# Reading the interface between a minibinder and a GFA family protein

The target is a GFA family protein from Rhizobiaceae: MDAEKQFRQVRSGQTHGGCVVTKTRQGRCLCRAVRFETSGDPKWVSFCHCESCRRALSAPVAAFASFSEDQVRFTGAAPQTFRSSPDVERAFCGQCGSPIWYRHDDLHGDYHLLLAAFEDDHDWQIEKHDFYGEHLPWLVVGDTLPKED

The starting design is an 86-residue minibinder: SREERRQREIRYYQRKVDRLERELLRLEAKIQALERELMKAGVNGKSDEREEQRVKRELREWRRMFARVFREFMKYYRKIERLRAQ

In silico complex, binder last:
Amino acid sequence: MDAEKQFRQVRSGQTHGGCVVTKTRQGRCLCRAVRFETSGDPKWVSFCHCESCRRALSAPVAAFASFSEDQVRFTGAAPQTFRSSPDVERAFCGQCGSPIWYRHDDLHGDYHLLLAAFEDDHDWQIEKHDFYGEHLPWLVVGDTLPKED
Amino acid sequence: SREERRQREIRYYQRKVDRLERELLRLEAKIQALERELMKAGVNGKSDEREEQRVKRELREWRRMFARVFREFMKYYRKIERLRAQ
Repeated sequence: MDAEKQFRQVRSGQTHGGCVVTKTRQGRCLCRAVRFETSGDPKWVSFCHCESCRRALSAPVAAFASFSEDQVRFTGAAPQTFRSSPDVERAFCGQCGSPIWYRHDDLHGDYHLLLAAFEDDHDWQIEKHDFYGEHLPWLVVGDTLPKED
Repeated sequence: SREERRQREIRYYQRKVDRLERELLRLEAKIQALERELMKAGVNGKSDEREEQRVKRELREWRRMFARVFREFMKYYRKIERLRAQ
């Protein structure tokens, strides 16, 4: 177990006087075959405008929350996967097609979960827009978040 | 008294733990920023191999530093646990 994972575990245990309360969130595909649970805060949350994400979702923009592997537990059917580029694998429900996550080979264990797959959680703090140079001009963006290429 | 000495030791180690925790949080943020760079570089398949290798080298360097600081943090964290268990 690496030092970063151990540090997160120690911090979770020391902040609440012997009763650890960590925020959990639930997520699922459309048909409920794929289900997952996250614990704790994501590493980051952002919009992605890149063409690959847009094509993978058939949508004008994607939104992701990044979690380390130890923060995510899958409680239903395993999703199917597709290698969308040499280093990136994307997952979707094999039954209904709902996209769930992507992972990068060199960032062992991190899940980039689609925000839309989470149930009833509207309190995400989205940090910025990534690949904004690939933004579709007909999608009007009204926020003041940083827009990076 | 023995209890007063014990409480002084706990406060002493707690100050070290607090300082090291702040350093670990700063190092964690740097590591996460580099992980995000690497992930973004891979998502559209257009990453430069030299730049990717630079990011990987920096990640290894910062992770080693994190591990060193974490070992020192755990040294004092465990001392506090032992003192509180008495």

The site has two parts. A target helix presents Ala3, Glu4, Phe7 and Val10 to the binder's two helices. Nearby, the end of binder helix 1 lies against target strands and loops bearing Trp44, Tyr102, His104, Leu107 and Phe131, with charged residues alongside.

All structures and effects here come from computation, and none from experiment. Each variant is built on the best design so far, the incumbent, and compared with it.

## Hydrophobic contacts on both binder helices

The predicted binding call for L38F/F66W is a large loss. In the incumbent, binder Leu38 rests against target His104 and Leu107, while binder Phe66 covers target Ala3, Glu4 and Phe7. The larger rings may not fit, but the variant cannot be placed reliably on the target, so neither mutation can be singled out.

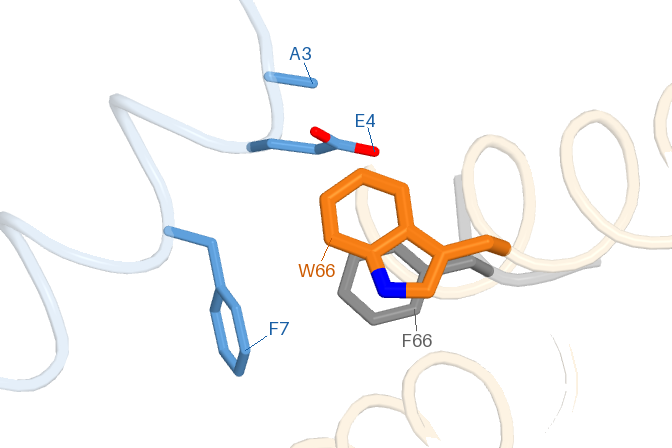
F66W is shown with the old side chain in gray, the new one in orange, and target Ala3, Glu4 and Phe7 in blue. These views use one predicted model apiece and draw its polar contacts as dashes; the text goes by what most predictions agree on, which may be fewer bonds.

Due to L24I/F70I, the modelled interaction is undermined. Binder residue 24 still touches target Phe7. Binder Ile70 keeps target Ala3 and Phe7 but trades Gln6 for Glu4. A branched side chain may cover this helix less well than a flat ring, though either mutation could be responsible.

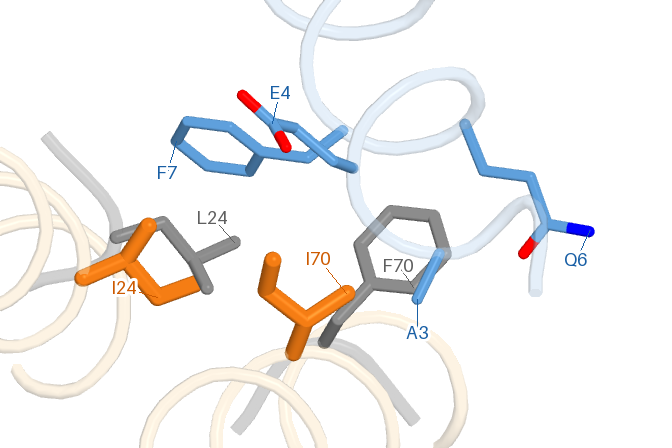
F70I and L24I are shown with target Ala3, Glu4, Gln6 and Phe7.

Where I31V/L38E is made, predicted affinity falls steeply, and no trustworthy arrangement of the complex emerges. Valine shortens the binder side chain that touched target Glu4. Glutamate at binder position 38 would put a negative charge near the target's greasy Leu107 and acidic Asp106, a plausible cost.

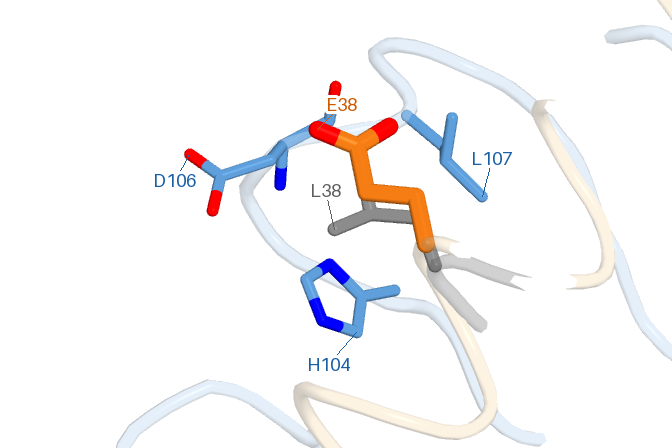
L38E is laid onto the earlier design's pose beside target His104, Asp106 and Leu107.

## Helix 1 and the target's strands

Once Q32R/A41L is made, the computed interaction is strengthened. Binder Arg32 lies against target Lys43, as the glutamine did, and binder residue 41 has no lasting target contact as either alanine or leucine. The contacts do not explain the gain. Both mutations are carried forward.

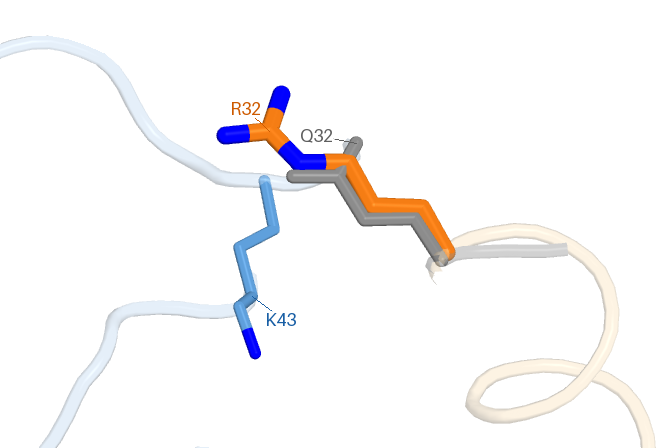
Q32R is shown beside target Lys43.

The binder with E9K/M39F is predicted to outbind the incumbent. Binder residue 9 makes no consistent target contact before or after. Binder Met39 touched target Trp44 and Tyr102; Phe39 keeps both, adds Phe64 and His112, and forms a backbone hydrogen bond to Tyr102. A rigid ring probably fills this aromatic pocket better than flexible methionine, although the pairing leaves the credit uncertain. Both mutations join the incumbent.

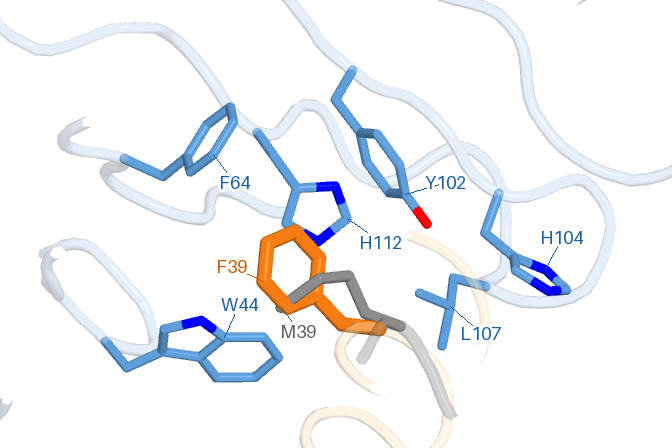
M39F is shown among target Trp44, Phe64, Tyr102, His104, Leu107 and His112.

## The target's helix and loops

For G42Y/F73V, the predicted binding call is a loss. Binder Gly42 only grazed the target, whereas Tyr42 leans on its His104, Asp106 and Leu107. On binder helix 2, Val73 gives up the phenylalanine's contacts with target Phe7 and Val10. The tyrosine may fail to compensate, or may itself crowd binder Leu38, which loses target His104.

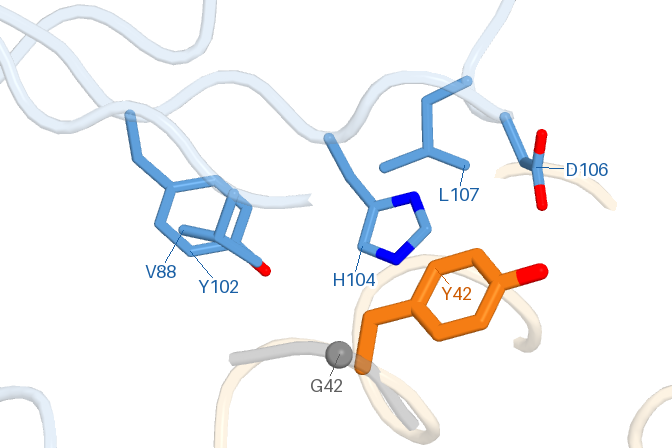
G42Y is shown with target Val88, Tyr102, His104, Asp106 and Leu107.

Due to R63W/F66P, the modelled interaction is severely undermined. Binder Trp63 stays against target His108 but loses the arginine's hydrogen bond to it and its salt bridge to target Glu4. Binder Pro66 merely brushes target Ala3, leaving Glu4 and Phe7. Proline lacks the backbone hydrogen bond donor that helices rely on, so it may also distort helix 2.

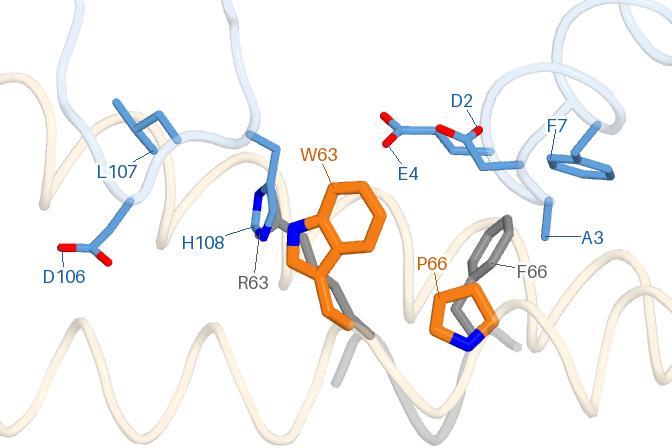
R63W and F66P are shown with target residues including Ala3, Glu4, Phe7 and His108.

## Charged and nonpolar positions along helix 1

Where E35D/R36K is made, predicted affinity is roughly preserved, and the incumbent stays. Binder Asp35 retains the salt bridge to target Lys43. Binder Lys36 retains the salt bridge to target Asp130 and the hydrogen bond to target Ser46. These polar contacts appear to tolerate shorter side chains of the same charge.

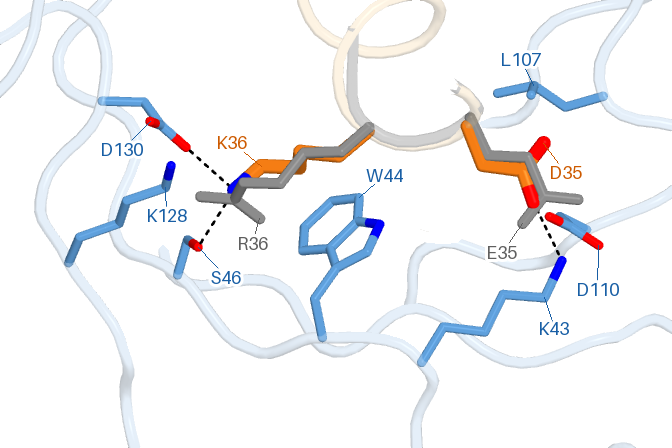
R36K and E35D are shown with target residues including Lys43, Trp44, Ser46 and Asp130.

Once L24K/L38I is made, the computed interaction is greatly weakened. Binder Lys24 still reaches target Phe7, but brings a charge to a nonpolar patch, and binder Glu21 and Leu25 both lose that ring. Binder Ile38 keeps target His104 and Leu107 while losing Asp106. Disturbed packing at either spot could account for the drop.

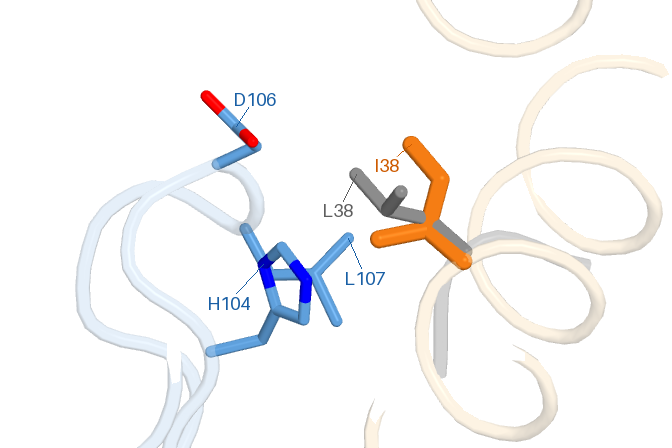
L38I is shown beside target His104, Asp106 and Leu107.

The binder with L24F/E35F is expected to underperform the incumbent by a wide margin. Binder Phe24 touches target Phe7, but neighbouring Leu25 no longer does. Binder Phe35 lies against target Leu107, His108 and Asp110, without the glutamate's salt bridge to Lys43. The missing charge pair and the added bulk are both plausible causes.

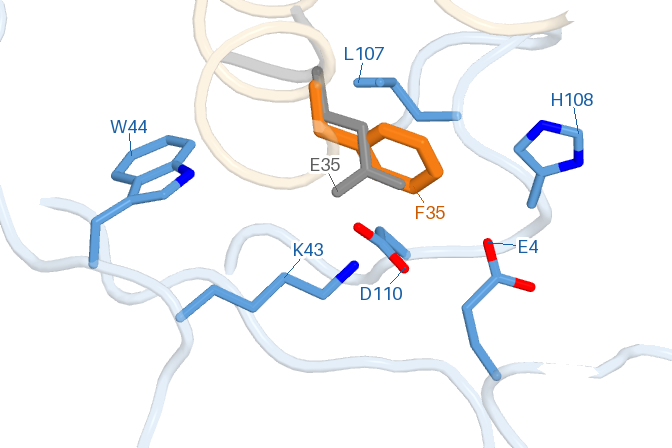
E35F is shown with target Glu4, Lys43, Trp44, Leu107, His108 and Asp110.

The predicted binding call for F39M/L41A, which restores two starting residues, is a large loss. Binder Met39 touches target His104 and Leu107 but loses Phe64 and the backbone hydrogen bond to Tyr102. That supports a preference for the ring. Binder residue 41 again has no stable target contact, yet an indirect contribution from leucine cannot be excluded.

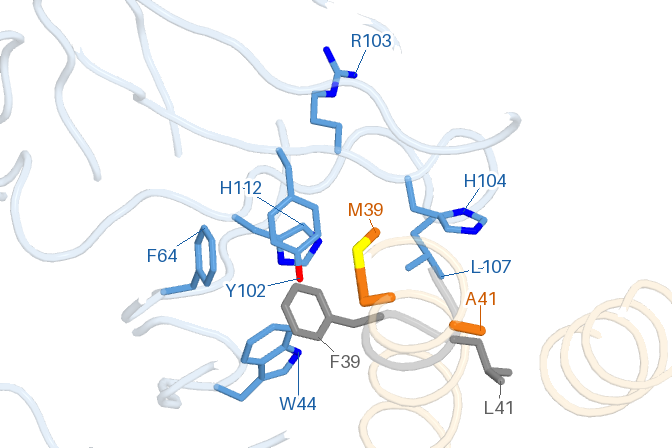
F39M and L41A are shown with target residues including Trp44, Phe64, Tyr102 and His112.

With R36D/K56M, the modelled interaction is essentially undisturbed, and the incumbent stays. Binder Arg36 paired with target Asp130 while sitting near target Lys128; Asp36 swaps the attraction and the repulsion. Having both charges nearby may explain why the target accepts either sign. Binder Met56 still touches target Asp106, and the lysine's salt bridges to Asp87 and Asp106 go at no evident net cost.

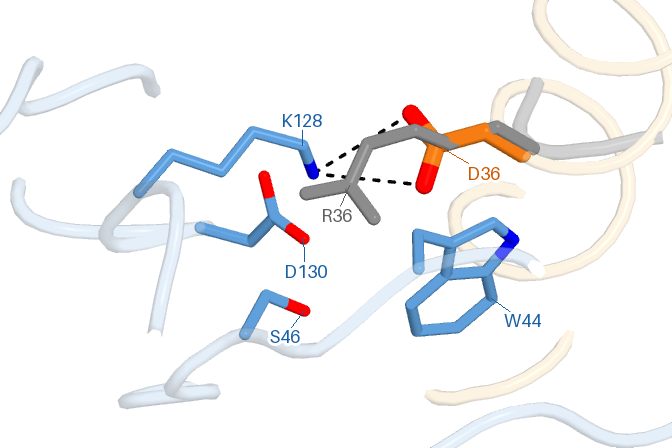
R36D is shown with target Trp44, Ser46, Lys128 and Asp130.

## The tip of helix 1 and the face of helix 2

Where V43A/F70W is made, predicted affinity slips. Binder Ala43 keeps its backbone hydrogen bonds to target Arg90 and Tyr102 but no longer reaches Cys48 or Phe131. Binder Trp70 adds target Val10 and a hydrogen bond to Gln6, while binder Phe73 loses target Phe7. The cost could be empty space at 43, crowding around 70, or both.

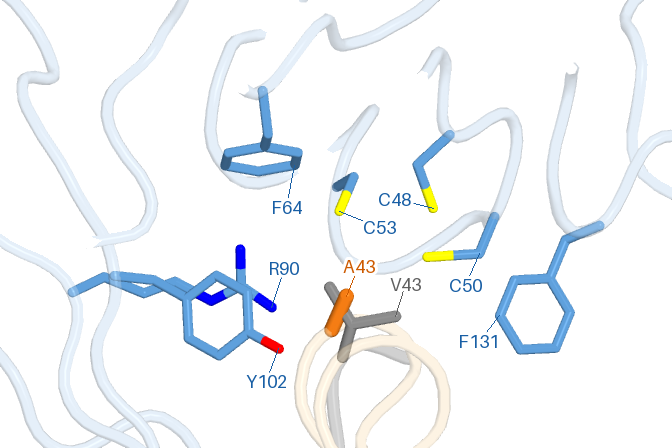
V43A is shown among target residues including Cys48, Arg90, Tyr102 and Phe131.

Once E52Y/Y77E is made, the computed interaction is undermined. Binder Tyr52 replaces a likely repulsion from target Asp87 with a hydrogen bond and still bonds to His104, which looks favorable. Binder Glu77, however, loses the tyrosine's contact with target Val10 and only skims Gln14. Lost nonpolar cover is the likelier cause, though it is not isolated.

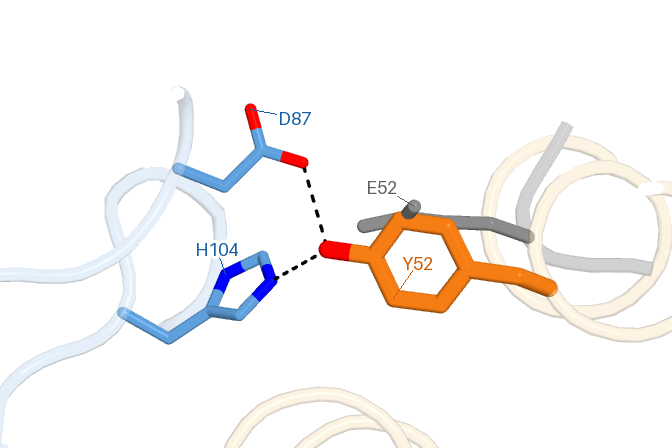
E52Y is shown beside target Asp87 and His104.

The binder with V43I/E52M roughly matches the incumbent in predicted binding and is not adopted. Binder Ile43 keeps the valine's contacts and adds target Cys53 and Phe64. Binder Met52 sheds both the like-charge approach to target Asp87 and the hydrogen bond to His104. The mutations may each be neutral, or may offset one another.

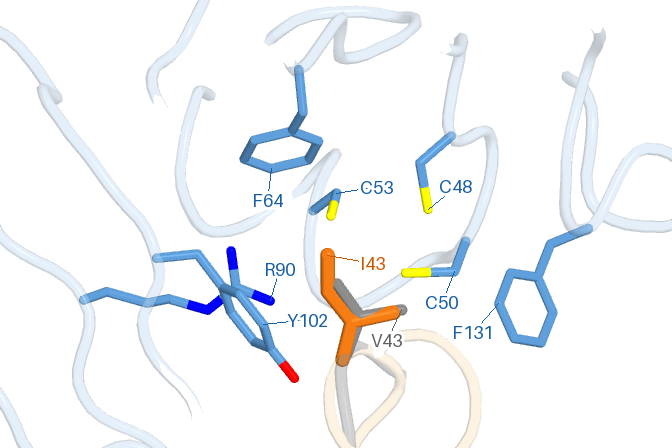
V43I is shown among target Cys48, Cys50, Cys53, Phe64, Arg90, Tyr102 and Phe131.

For K46H/F73P, the predicted binding call is a heavy loss. Residue 46, in the binder's loop, has no persistent target contact in either form. Binder Pro73 loses target Phe7 and Val10, as valine did at this position, and probably disrupts helix 2 as well.

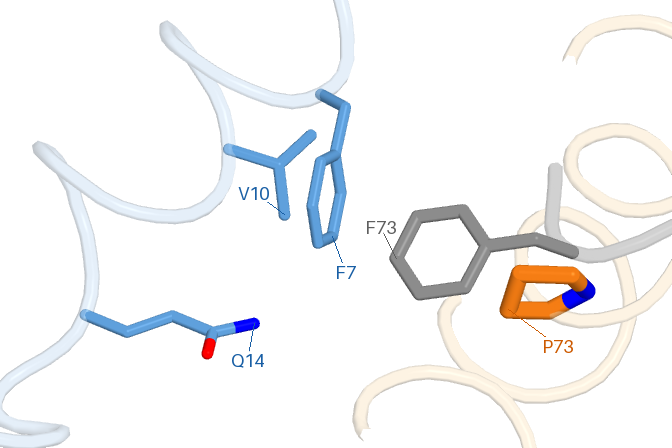
F73P is shown with target Phe7, Val10 and Gln14.

Due to F70L/M74F, the modelled interaction is sharply undermined. Binder Leu70 holds target Ala3 and Phe7 but loses Gln6. Binder Phe74 settles against target Gln6 and Val10, where methionine made only glancing contact with Val10, and binder Phe73 loses target Phe7. Moving the ring one helical turn seems to spoil the fit to the target helix.

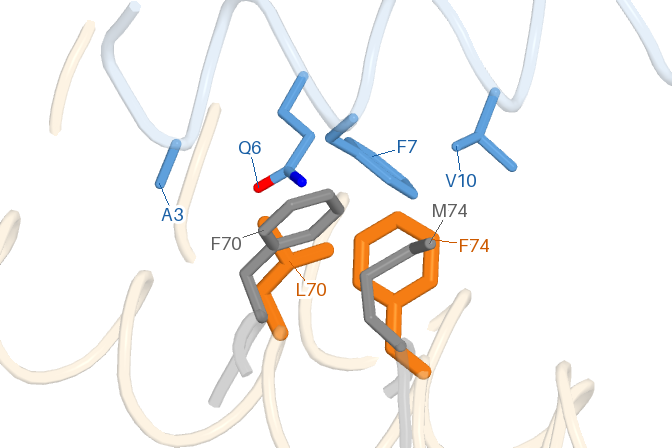
F70L and M74F are shown with target Ala3, Gln6, Phe7 and Val10.

Where F39L/Y77R is made, predicted affinity slips. Binder Arg77 maintains the contact with target Val10. Binder Leu39, like methionine, touches target His104 and Leu107 while missing Phe64 and the backbone hydrogen bond to Tyr102. This suggests that shape matters here as well as hydrophobicity, although the arginine may share the blame.

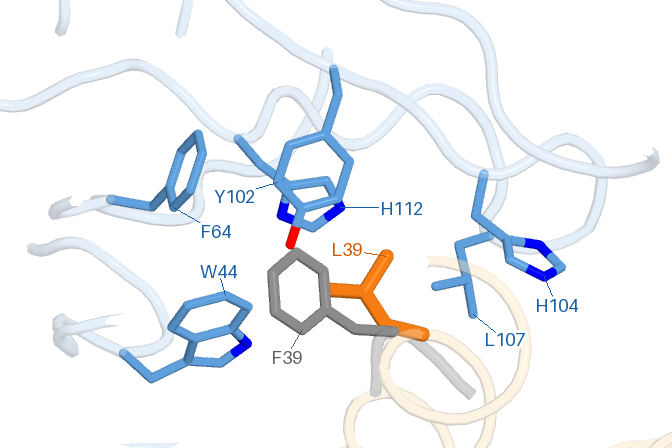
F39L is shown among target Trp44, Phe64, Tyr102, His104, Leu107 and His112.

## The whole interface

The best design carries E9K/Q32R/M39F/A41L. Its interface is modelled with confidence, and it is predicted to bind far better than the start.

Its sequence is: SREERRQRKIRYYQRKVDRLERELLRLEAKIRALERELFKLGVNGKSDEREEQRVKRELREWRRMFARVFREFMKYYRKIERLRAQ

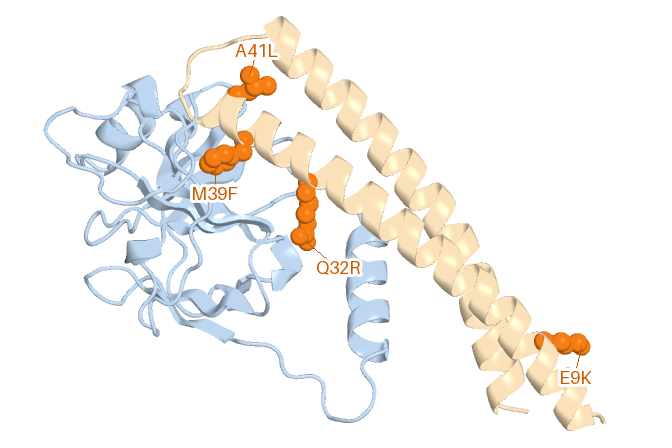
The final complex is shown with the target in pale blue, the binder in pale orange, and side chains that differ from the start as orange spheres.

Because the mutations come in pairs, preferences at single positions are inferences. Against the target's strands and loops, the predictions favor phenylalanine at binder position 39, reaching target Phe64 among Trp44, Tyr102 and His112. Around it on the binder, they favor leucine at 38, valine or isoleucine at 43, and an acid at 35 to pair with target Lys43. Binder Lys9, Arg32 and Leu41 accompany the gains without an explanation from contacts, while positions 36, 52 and 56 appear more forgiving.

Against the target helix, the predictions favor a broad nonpolar cover for Phe7 and Val10, supplied by binder Leu24, Leu25, Phe66, Phe70, Phe73 and Tyr77, with binder Arg63 pairing with target Glu4. They disfavor proline in binder helix 2, charge or extra bulk at 24 and 38, and trading the existing aromatic rings for side chains of another size, even when new contacts appear nearby.